Designing a minibinder against a cysteine-rich protein from Methanopyri

The target is the cysteine-rich small domain-containing protein from Methanopyri.

Target sequence: MIPLAEKHFRKLDEENVTEPVGPNEDCDYYPCHYEGQDCTWCFCPLYPCEDESLGEWVKTREGEVWGCADCTMVHDERVAAFLLKRLREIGDGSVLEAVRRIEEDDELRRKLVEEAKRVWRSGQ

Starting binder, the first baseline: GMSEEEERRKLIEILRIMYRAMKKIAKKYPGGLSRAFKALVDKMKELFEKGEIEKLSLKELKDVKEEFLYVIGANPSKKVQRDMLKELERLEQ

Predicted structure:
């Protein structure tokens, strides 16, 4: 887990965020994807999801990195709410602990990606 | 192979190039950048402009590199991603 993401997930725990935060219009870079997007998951808790329907591998001189630039799934409010609840179940109340467990378990990550996609598709 | 200090020095120079690329892209796209991009720019500004980069362990330097790769991969704009990669290529000549 990269330190910037860890800091974000720790803050969600410390502030006891249990509902999607909605558009963060106080952010200088809002909207990153589209007007009205949810900003709970500025760092995706499922990264690198490695689902080629959501992203692609990007080659750099410093290595290959999972690219999900066009993915807006986690910015959908219903998906953000689902992930908040689901991760706290997995991490015994902690988003940060849940993400740590997901990083160590590719099967769990894949299952969560499929669950999130189902929530996303159900609202489209 | 390469000593830890040599590896550390090489990585700091790679990160310096990455920081220069990010600064240029931040000026070109004052909007439409991710919060992760902004957070990393601020972090790298602190590290390089206050000399804190010299205090980082090799592991901590590798973490910053991984944060940069994350920002390339997860940036919400493929245009920004392409411009970032192009600028890196230019600076690494």
């Amino acid at each position: 887990m990269i330190p910037l993401a860890e800091k974000h997930f720790r803050k969600l725990d410390e502030e006891n965020v249990t509902e999607p935060v909605g558009p963060n219009e106080d952010c200088d870079y809002y909207p990153c994807h589209y007007e009205g997007q949810d900003c709970t998951w500025c760092f995706c808790p499922l990264y690198p999801c490695e689902d080629e329907s959501l992203g692609e591998w990007v080659k750099t001189r410093e290595g290959e990195v999972w690219g999900c630039a066009d993915c807006t799934m986690v910015h959908d409010e219903r998906v953000a709410a689902f992930l908040l609840k689901r991760l706290r179940e997995i991490g015994d109340g902690s988003v940060l602990e849940a993400v740590r467990r997901i990083e160590e378990d590719d099967e769990l990550r894949r299952k969560l990606v499929e669950e999130a996609k189902r929530v996303w598709r159900s609202g489209q | 192979g390469m000593s830890e200090e040599e590896e550390r020095r090489k990585l700091i120079e790679i990160l310096r190039i990455m920081y220069r690329a990010m600064k240029k892209i931040a000026k070109k796209y004052p909007g439409g950048l991710s919060r992760a991009f902004k957070a990393l720019v601020d972090k790298m500004k602190e590290l390089f402009e206050k000399g804190e980069i010299e205090k980082l362990s090799l592991k901590e330097l590798k973490d910053v590199k991984e944060e940069f790769l994350y920002v390339i991969g997860a940036n919400p704009s493929k245009k920004v991603q392409r411009d970032m990669l192009k600028e890196l290529e230019r600076l690494e000549q």

Nothing here is measured; every structure and outcome is a computed prediction.

1. Problem: In binder helix 3, Gly73 makes a backbone-to-backbone hydrogen bond with target Cys68. What does Gly73Met do? Solution: It gives a far poorer predicted binder and is dropped. Methionine keeps that bond, adds another to target Ala69 and lies against Val58 and Val65. However, binder Ile14 and Lys65 lose their packing against target Glu62, and binder Gln81 leaves Val58. The added bulk probably shifts the surrounding interface.

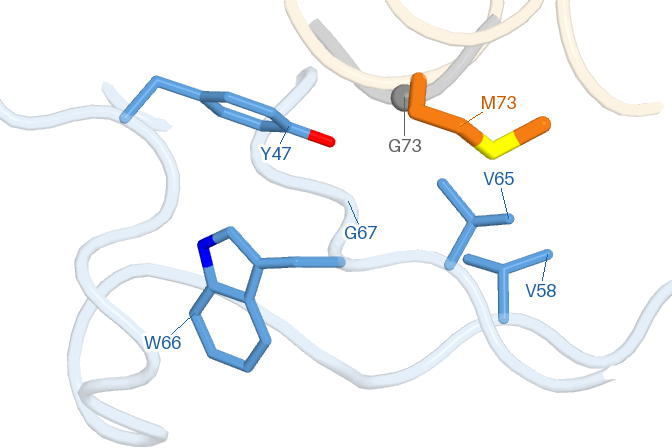
Gly73Met (old residue gray, new orange) among target Tyr47, Val58, Val65, Trp66 and Gly67 (blue). The close-ups each come from a single predicted structure, whose polar contacts are dashed; a bond that most other predictions lack is treated as absent in the text.

2. Problem: Binder Ile72, in helix 3, only grazes target Val65. How does Ile72Leu compare? Solution: Predicted binding is about the same, so the baseline stands. Leucine brushes target Thr60 and Val65, and its similar size and hydrophobicity likely let it fill the same role.

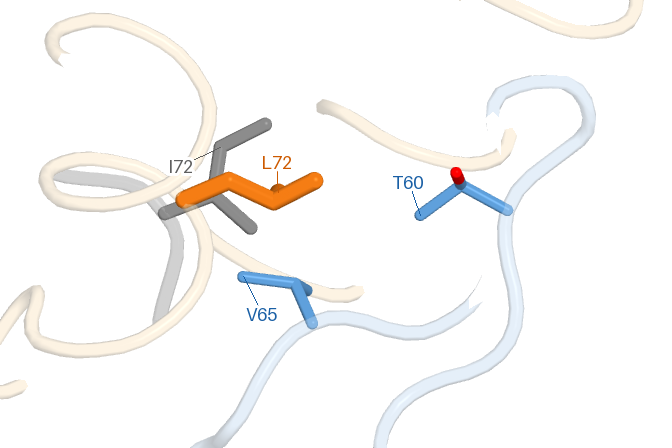
Ile72Leu beside target Thr60 and Val65.

3. Problem: From binder helix 4, Lys78 forms salt bridges with target Glu56 and Asp70 and rests against the latter. What follows from Lys78Gln? Solution: The edit is expected to hurt, and lysine stays. Glutamine still touches Asp70 and hydrogen-bonds to it, but both salt bridges are gone. A neutral amide seems a weak substitute for a positive charge near two acids.

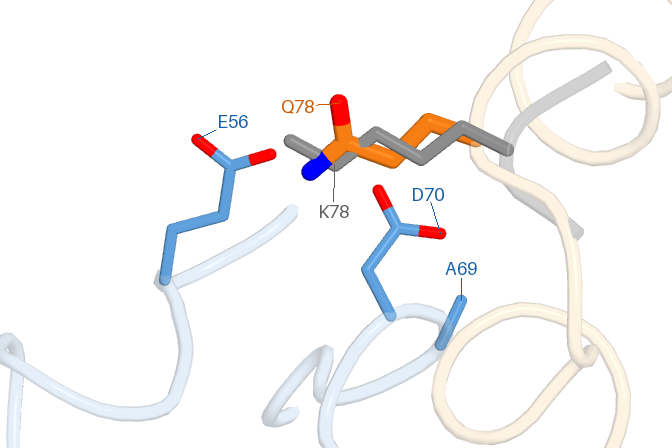
Lys78Gln with target Glu56, Ala69 and Asp70.

4. Problem: Glu67, in binder helix 3, lies against target Ile2, Pro3 and Leu4 and hydrogen-bonds to the Leu4 backbone. What happens with Glu67Lys? Solution: This variant is a poorer predicted binder and is set aside. Only the Pro3 contact survives. A carboxylate can accept a hydrogen bond from a backbone amide while a charged amine cannot, which may account for the loss.

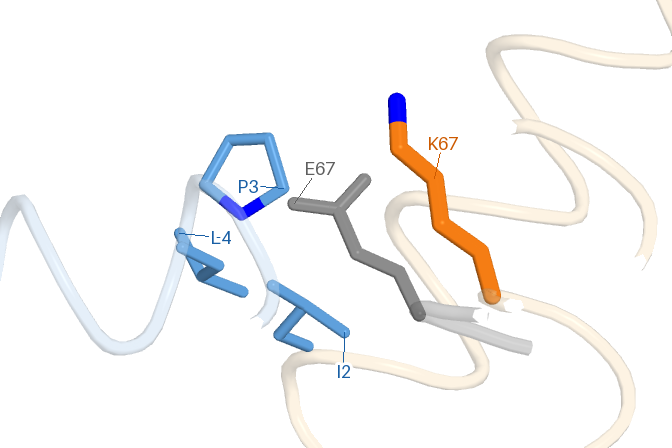
Glu67Lys next to target Ile2, Pro3 and Leu4.

5. Problem: Binder Ile72 still sits in light contact with target Val65. How does Ile72Lys fare? Solution: It is expected to hurt badly, so isoleucine remains. The complex cannot be modelled reliably, leaving no new contacts to interpret. Since leucine is tolerated, the likely trouble is a charge at a position suited to a nonpolar side chain.

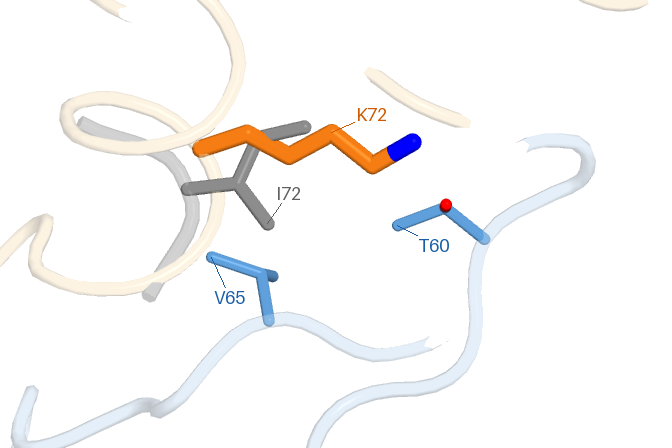
Ile72Lys near target Thr60 and Val65.

6. Problem: Asn75, in the binder loop after helix 3, just reaches target Ala69. What is the effect of Asn75Val? Solution: The variant is a better predicted binder and becomes the baseline. Valine touches Ala69 just as lightly, while elsewhere binder Arg35 gains contact with target Cys27. These contacts do not clearly explain the gain.

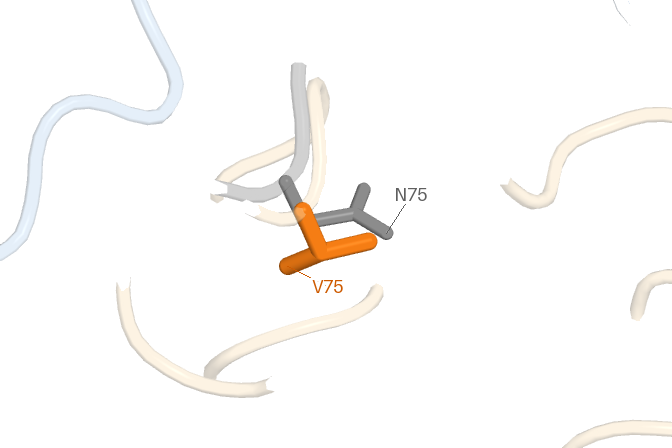
Asn75Val, with no target residue near enough to draw.

7. Problem: Glu89, in binder helix 4, has no consistent partner on the target. Does the shorter acid of Glu89Asp change anything? Solution: Predicted binding holds level, and the edit is not kept. Aspartate does meet target Arg61 and forms a salt bridge, but the pairing may only repay the cost of shedding water.

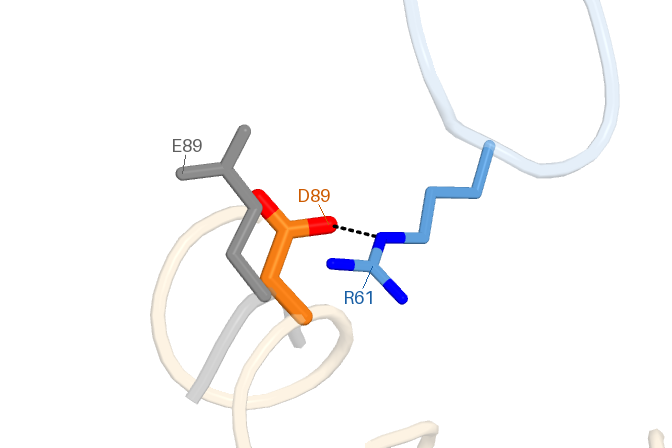
Glu89Asp with target Arg61.

8. Problem: Binder Gly73 still hydrogen-bonds to the backbone of target Cys68. What does Gly73Trp bring? Solution: The result is a far poorer predicted binder, and glycine stays. No trustworthy bound arrangement emerges. Taken with the methionine variant, this suggests that the backbones approach too closely to admit a large side chain.

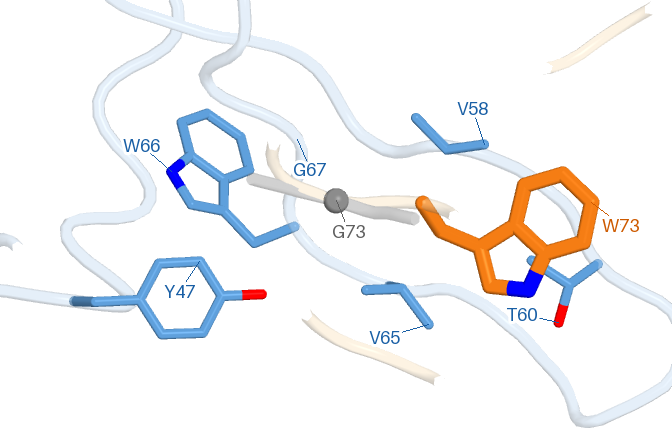
Gly73Trp among target Tyr47, Val58, Thr60, Val65, Trp66 and Gly67.

9. Problem: In binder helix 1, Ile14 rests against target Glu62. How does Ile14Lys turn out? Solution: It is expected to help and joins Asn75Val in the baseline. Lysine keeps the contact and adds a salt bridge, probably suiting the acid better than a purely hydrocarbon side chain does. Elsewhere, binder Leu40 and Asp63 regain contact with target Leu4 and Pro3, respectively, and binder Glu67 recovers its hydrogen bond to the Leu4 backbone.

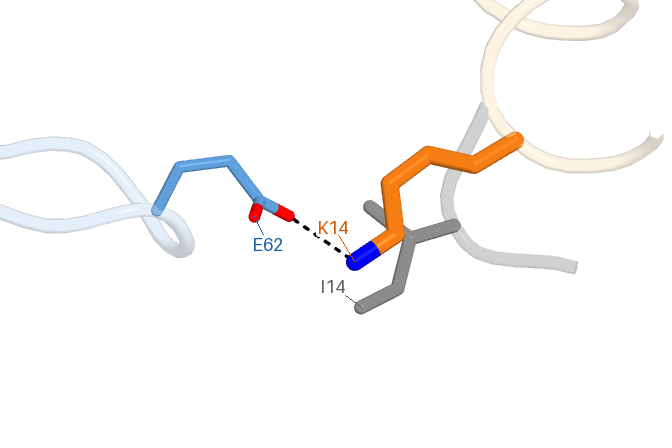
Ile14Lys beside target Glu62.

10. Problem: One turn along binder helix 1, Met18 skims target Glu62. What comes of Met18Leu? Solution: This makes a poorer predicted binder, so methionine is retained. Leucine finds no lasting target contact. Binder Arg35 picks up target Tyr29, but the contacts just regained by Leu40, Asp63 and Glu67 disappear. The branched side chain may alter how the binder's helices sit together.

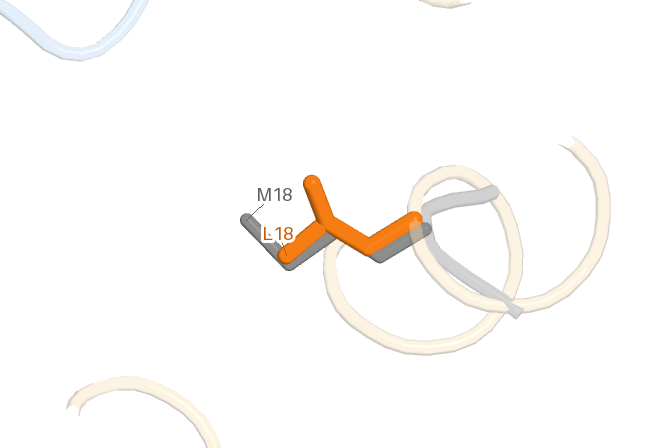
Met18Leu, with the old binder overlaid on the new pose and no target residue close enough to show.

11. Problem: Glu66, in binder helix 3, makes glancing contact with target Ile2. Where does Glu66Ser leave the design? Solution: Expected binding is essentially unchanged, as is the baseline. Serine also grazes Ile2, which suggests that neither side chain contributes much. Binder Leu69 and Glu89 lose contact with target Val65 and Arg61, respectively, at no evident cost.

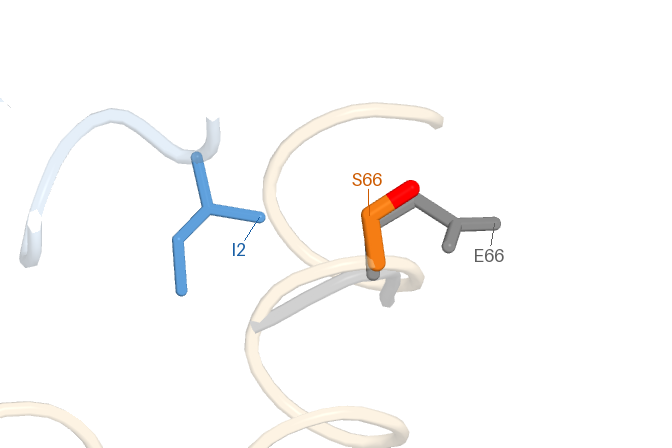
Glu66Ser near target Ile2.

12. Problem: Arg35, in binder helix 2, leans on target Cys42. What does Arg35Tyr do? Solution: A better predicted binder results, and the edit is carried forward. Tyrosine lies against target Cys27, Cys42 and Phe43, a largely nonpolar patch that plausibly prefers an aromatic ring to a charge. In addition, binder Lys38 gains a salt bridge with target Asp28, binder Lys43 reaches target Leu4, and binder Tyr70 hydrogen-bonds to the backbone of target Cys44.

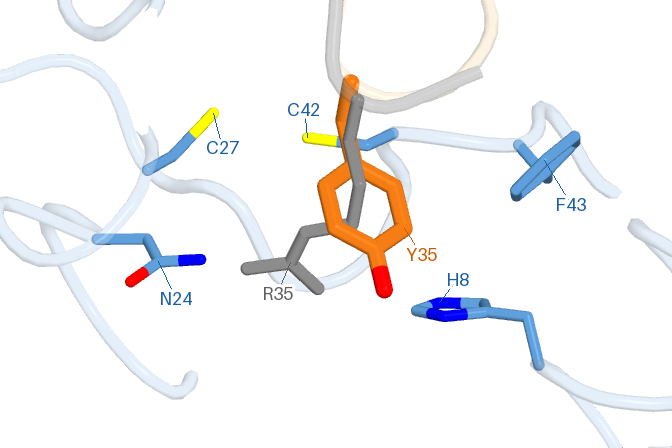
Arg35Tyr among target His8, Asn24, Cys27, Cys42 and Phe43.

13. Problem: Lys27, in binder helix 1, makes no persistent contact with the target. What does reversing its charge with Lys27Glu do? Solution: The edit is predicted to be about neutral and is left out. Glutamate finds no target partner either, which is probably why the charge matters little.

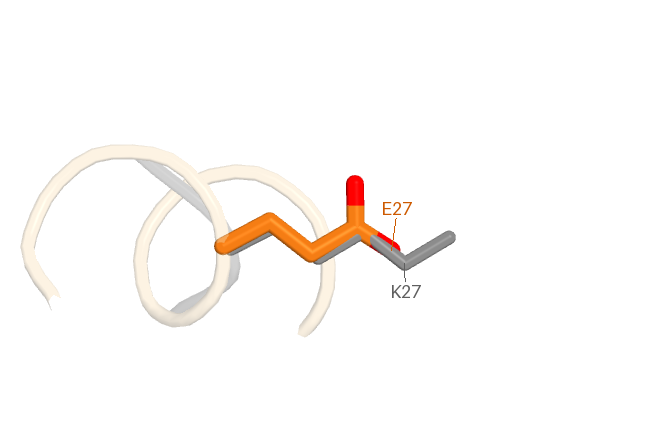
Lys27Glu, with no target residue within drawing range.

14. Problem: Lys38, in binder helix 2, lies along target Asp28 and Tyr29 and forms a salt bridge with the aspartate. How does Lys38Thr compare? Solution: It is expected to hurt, so the baseline keeps lysine. Threonine holds Tyr29 but loses Asp28, while binder Tyr35 and Lys43 part from target Cys27 and Leu4, respectively. Lysine's reach and charge may both matter, though this variant cannot separate them.

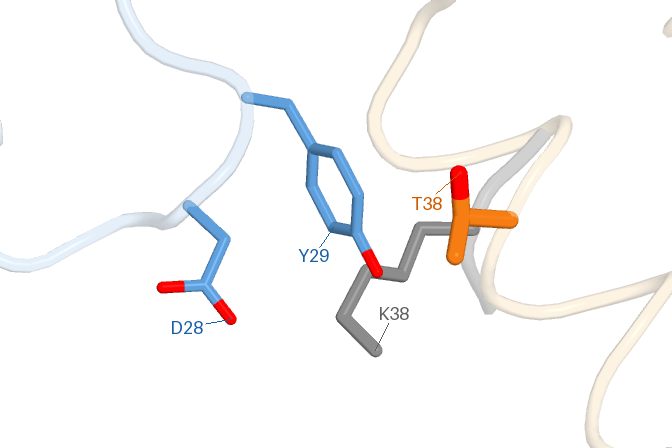
Lys38Thr with target Asp28 and Tyr29.

15. Problem: Leu33, in the binder loop before helix 2, sits against target Tyr29. What happens with Leu33Tyr? Solution: The variant is a poorer predicted binder and is not adopted. Tyrosine meets the same target residue, so the contacts leave the decline unexplained.

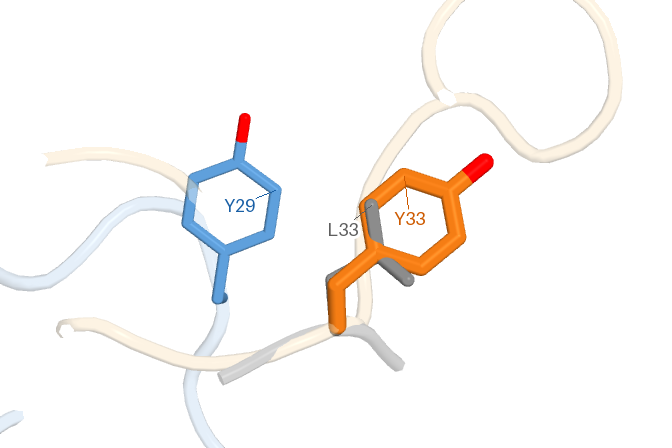
Leu33Tyr beside target Tyr29.

16. Problem: In the same binder loop, Pro30 lightly touches target Asp28 and Tyr29. What is the effect of Pro30Met? Solution: Predicted binding hardly moves, and proline stays. Methionine brushes only Asp28, so this position appears peripheral to the interface.

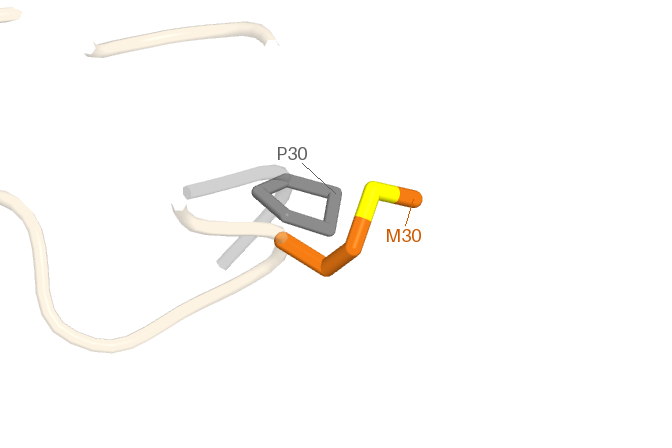
Pro30Met, with no target residue close enough to appear.

The best design overall carries Ile14Lys + Arg35Tyr + Asn75Val. It is a far better predicted binder than the start, and its interface is modelled with confidence.

Final sequence: GMSEEEERRKLIEKLRIMYRAMKKIAKKYPGGLSYAFKALVDKMKELFEKGEIEKLSLKELKDVKEEFLYVIGAVPSKKVQRDMLKELERLEQ

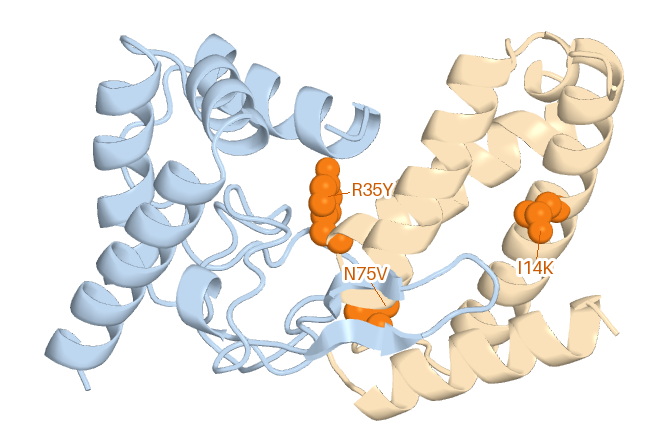
The final complex, with the target pale blue, the binder pale orange and the side chains that differ from the start as orange spheres.

The predictions favor a binder that meets this target's acidic residues with long, positive side chains: Lys14 for target Glu62, Lys38 for Asp28, and Lys78 for Glu56 and Asp70. Binder position 67 instead favors glutamate, which can hydrogen-bond to the backbone of target Leu4.

They also favor tyrosine at binder position 35, against target Cys27, Cys42 and Phe43. Binder Tyr70 covers target Ile2, Phe43 and Tyr47 in the model, although no variant tests it. Glycine suits binder position 73, where the backbones meet, and either isoleucine or leucine suits 72. Binder Met18, Leu33 and Val75 are preferred to the alternatives compared, for less clear reasons, while positions 27, 30, 66 and 89 tolerate the edits tried.

For predicted binding, the changes most worth avoiding are bulk at binder position 73 and lysine at 72, followed by edits such as reversing the charge at 67 or removing it at 38 or 78.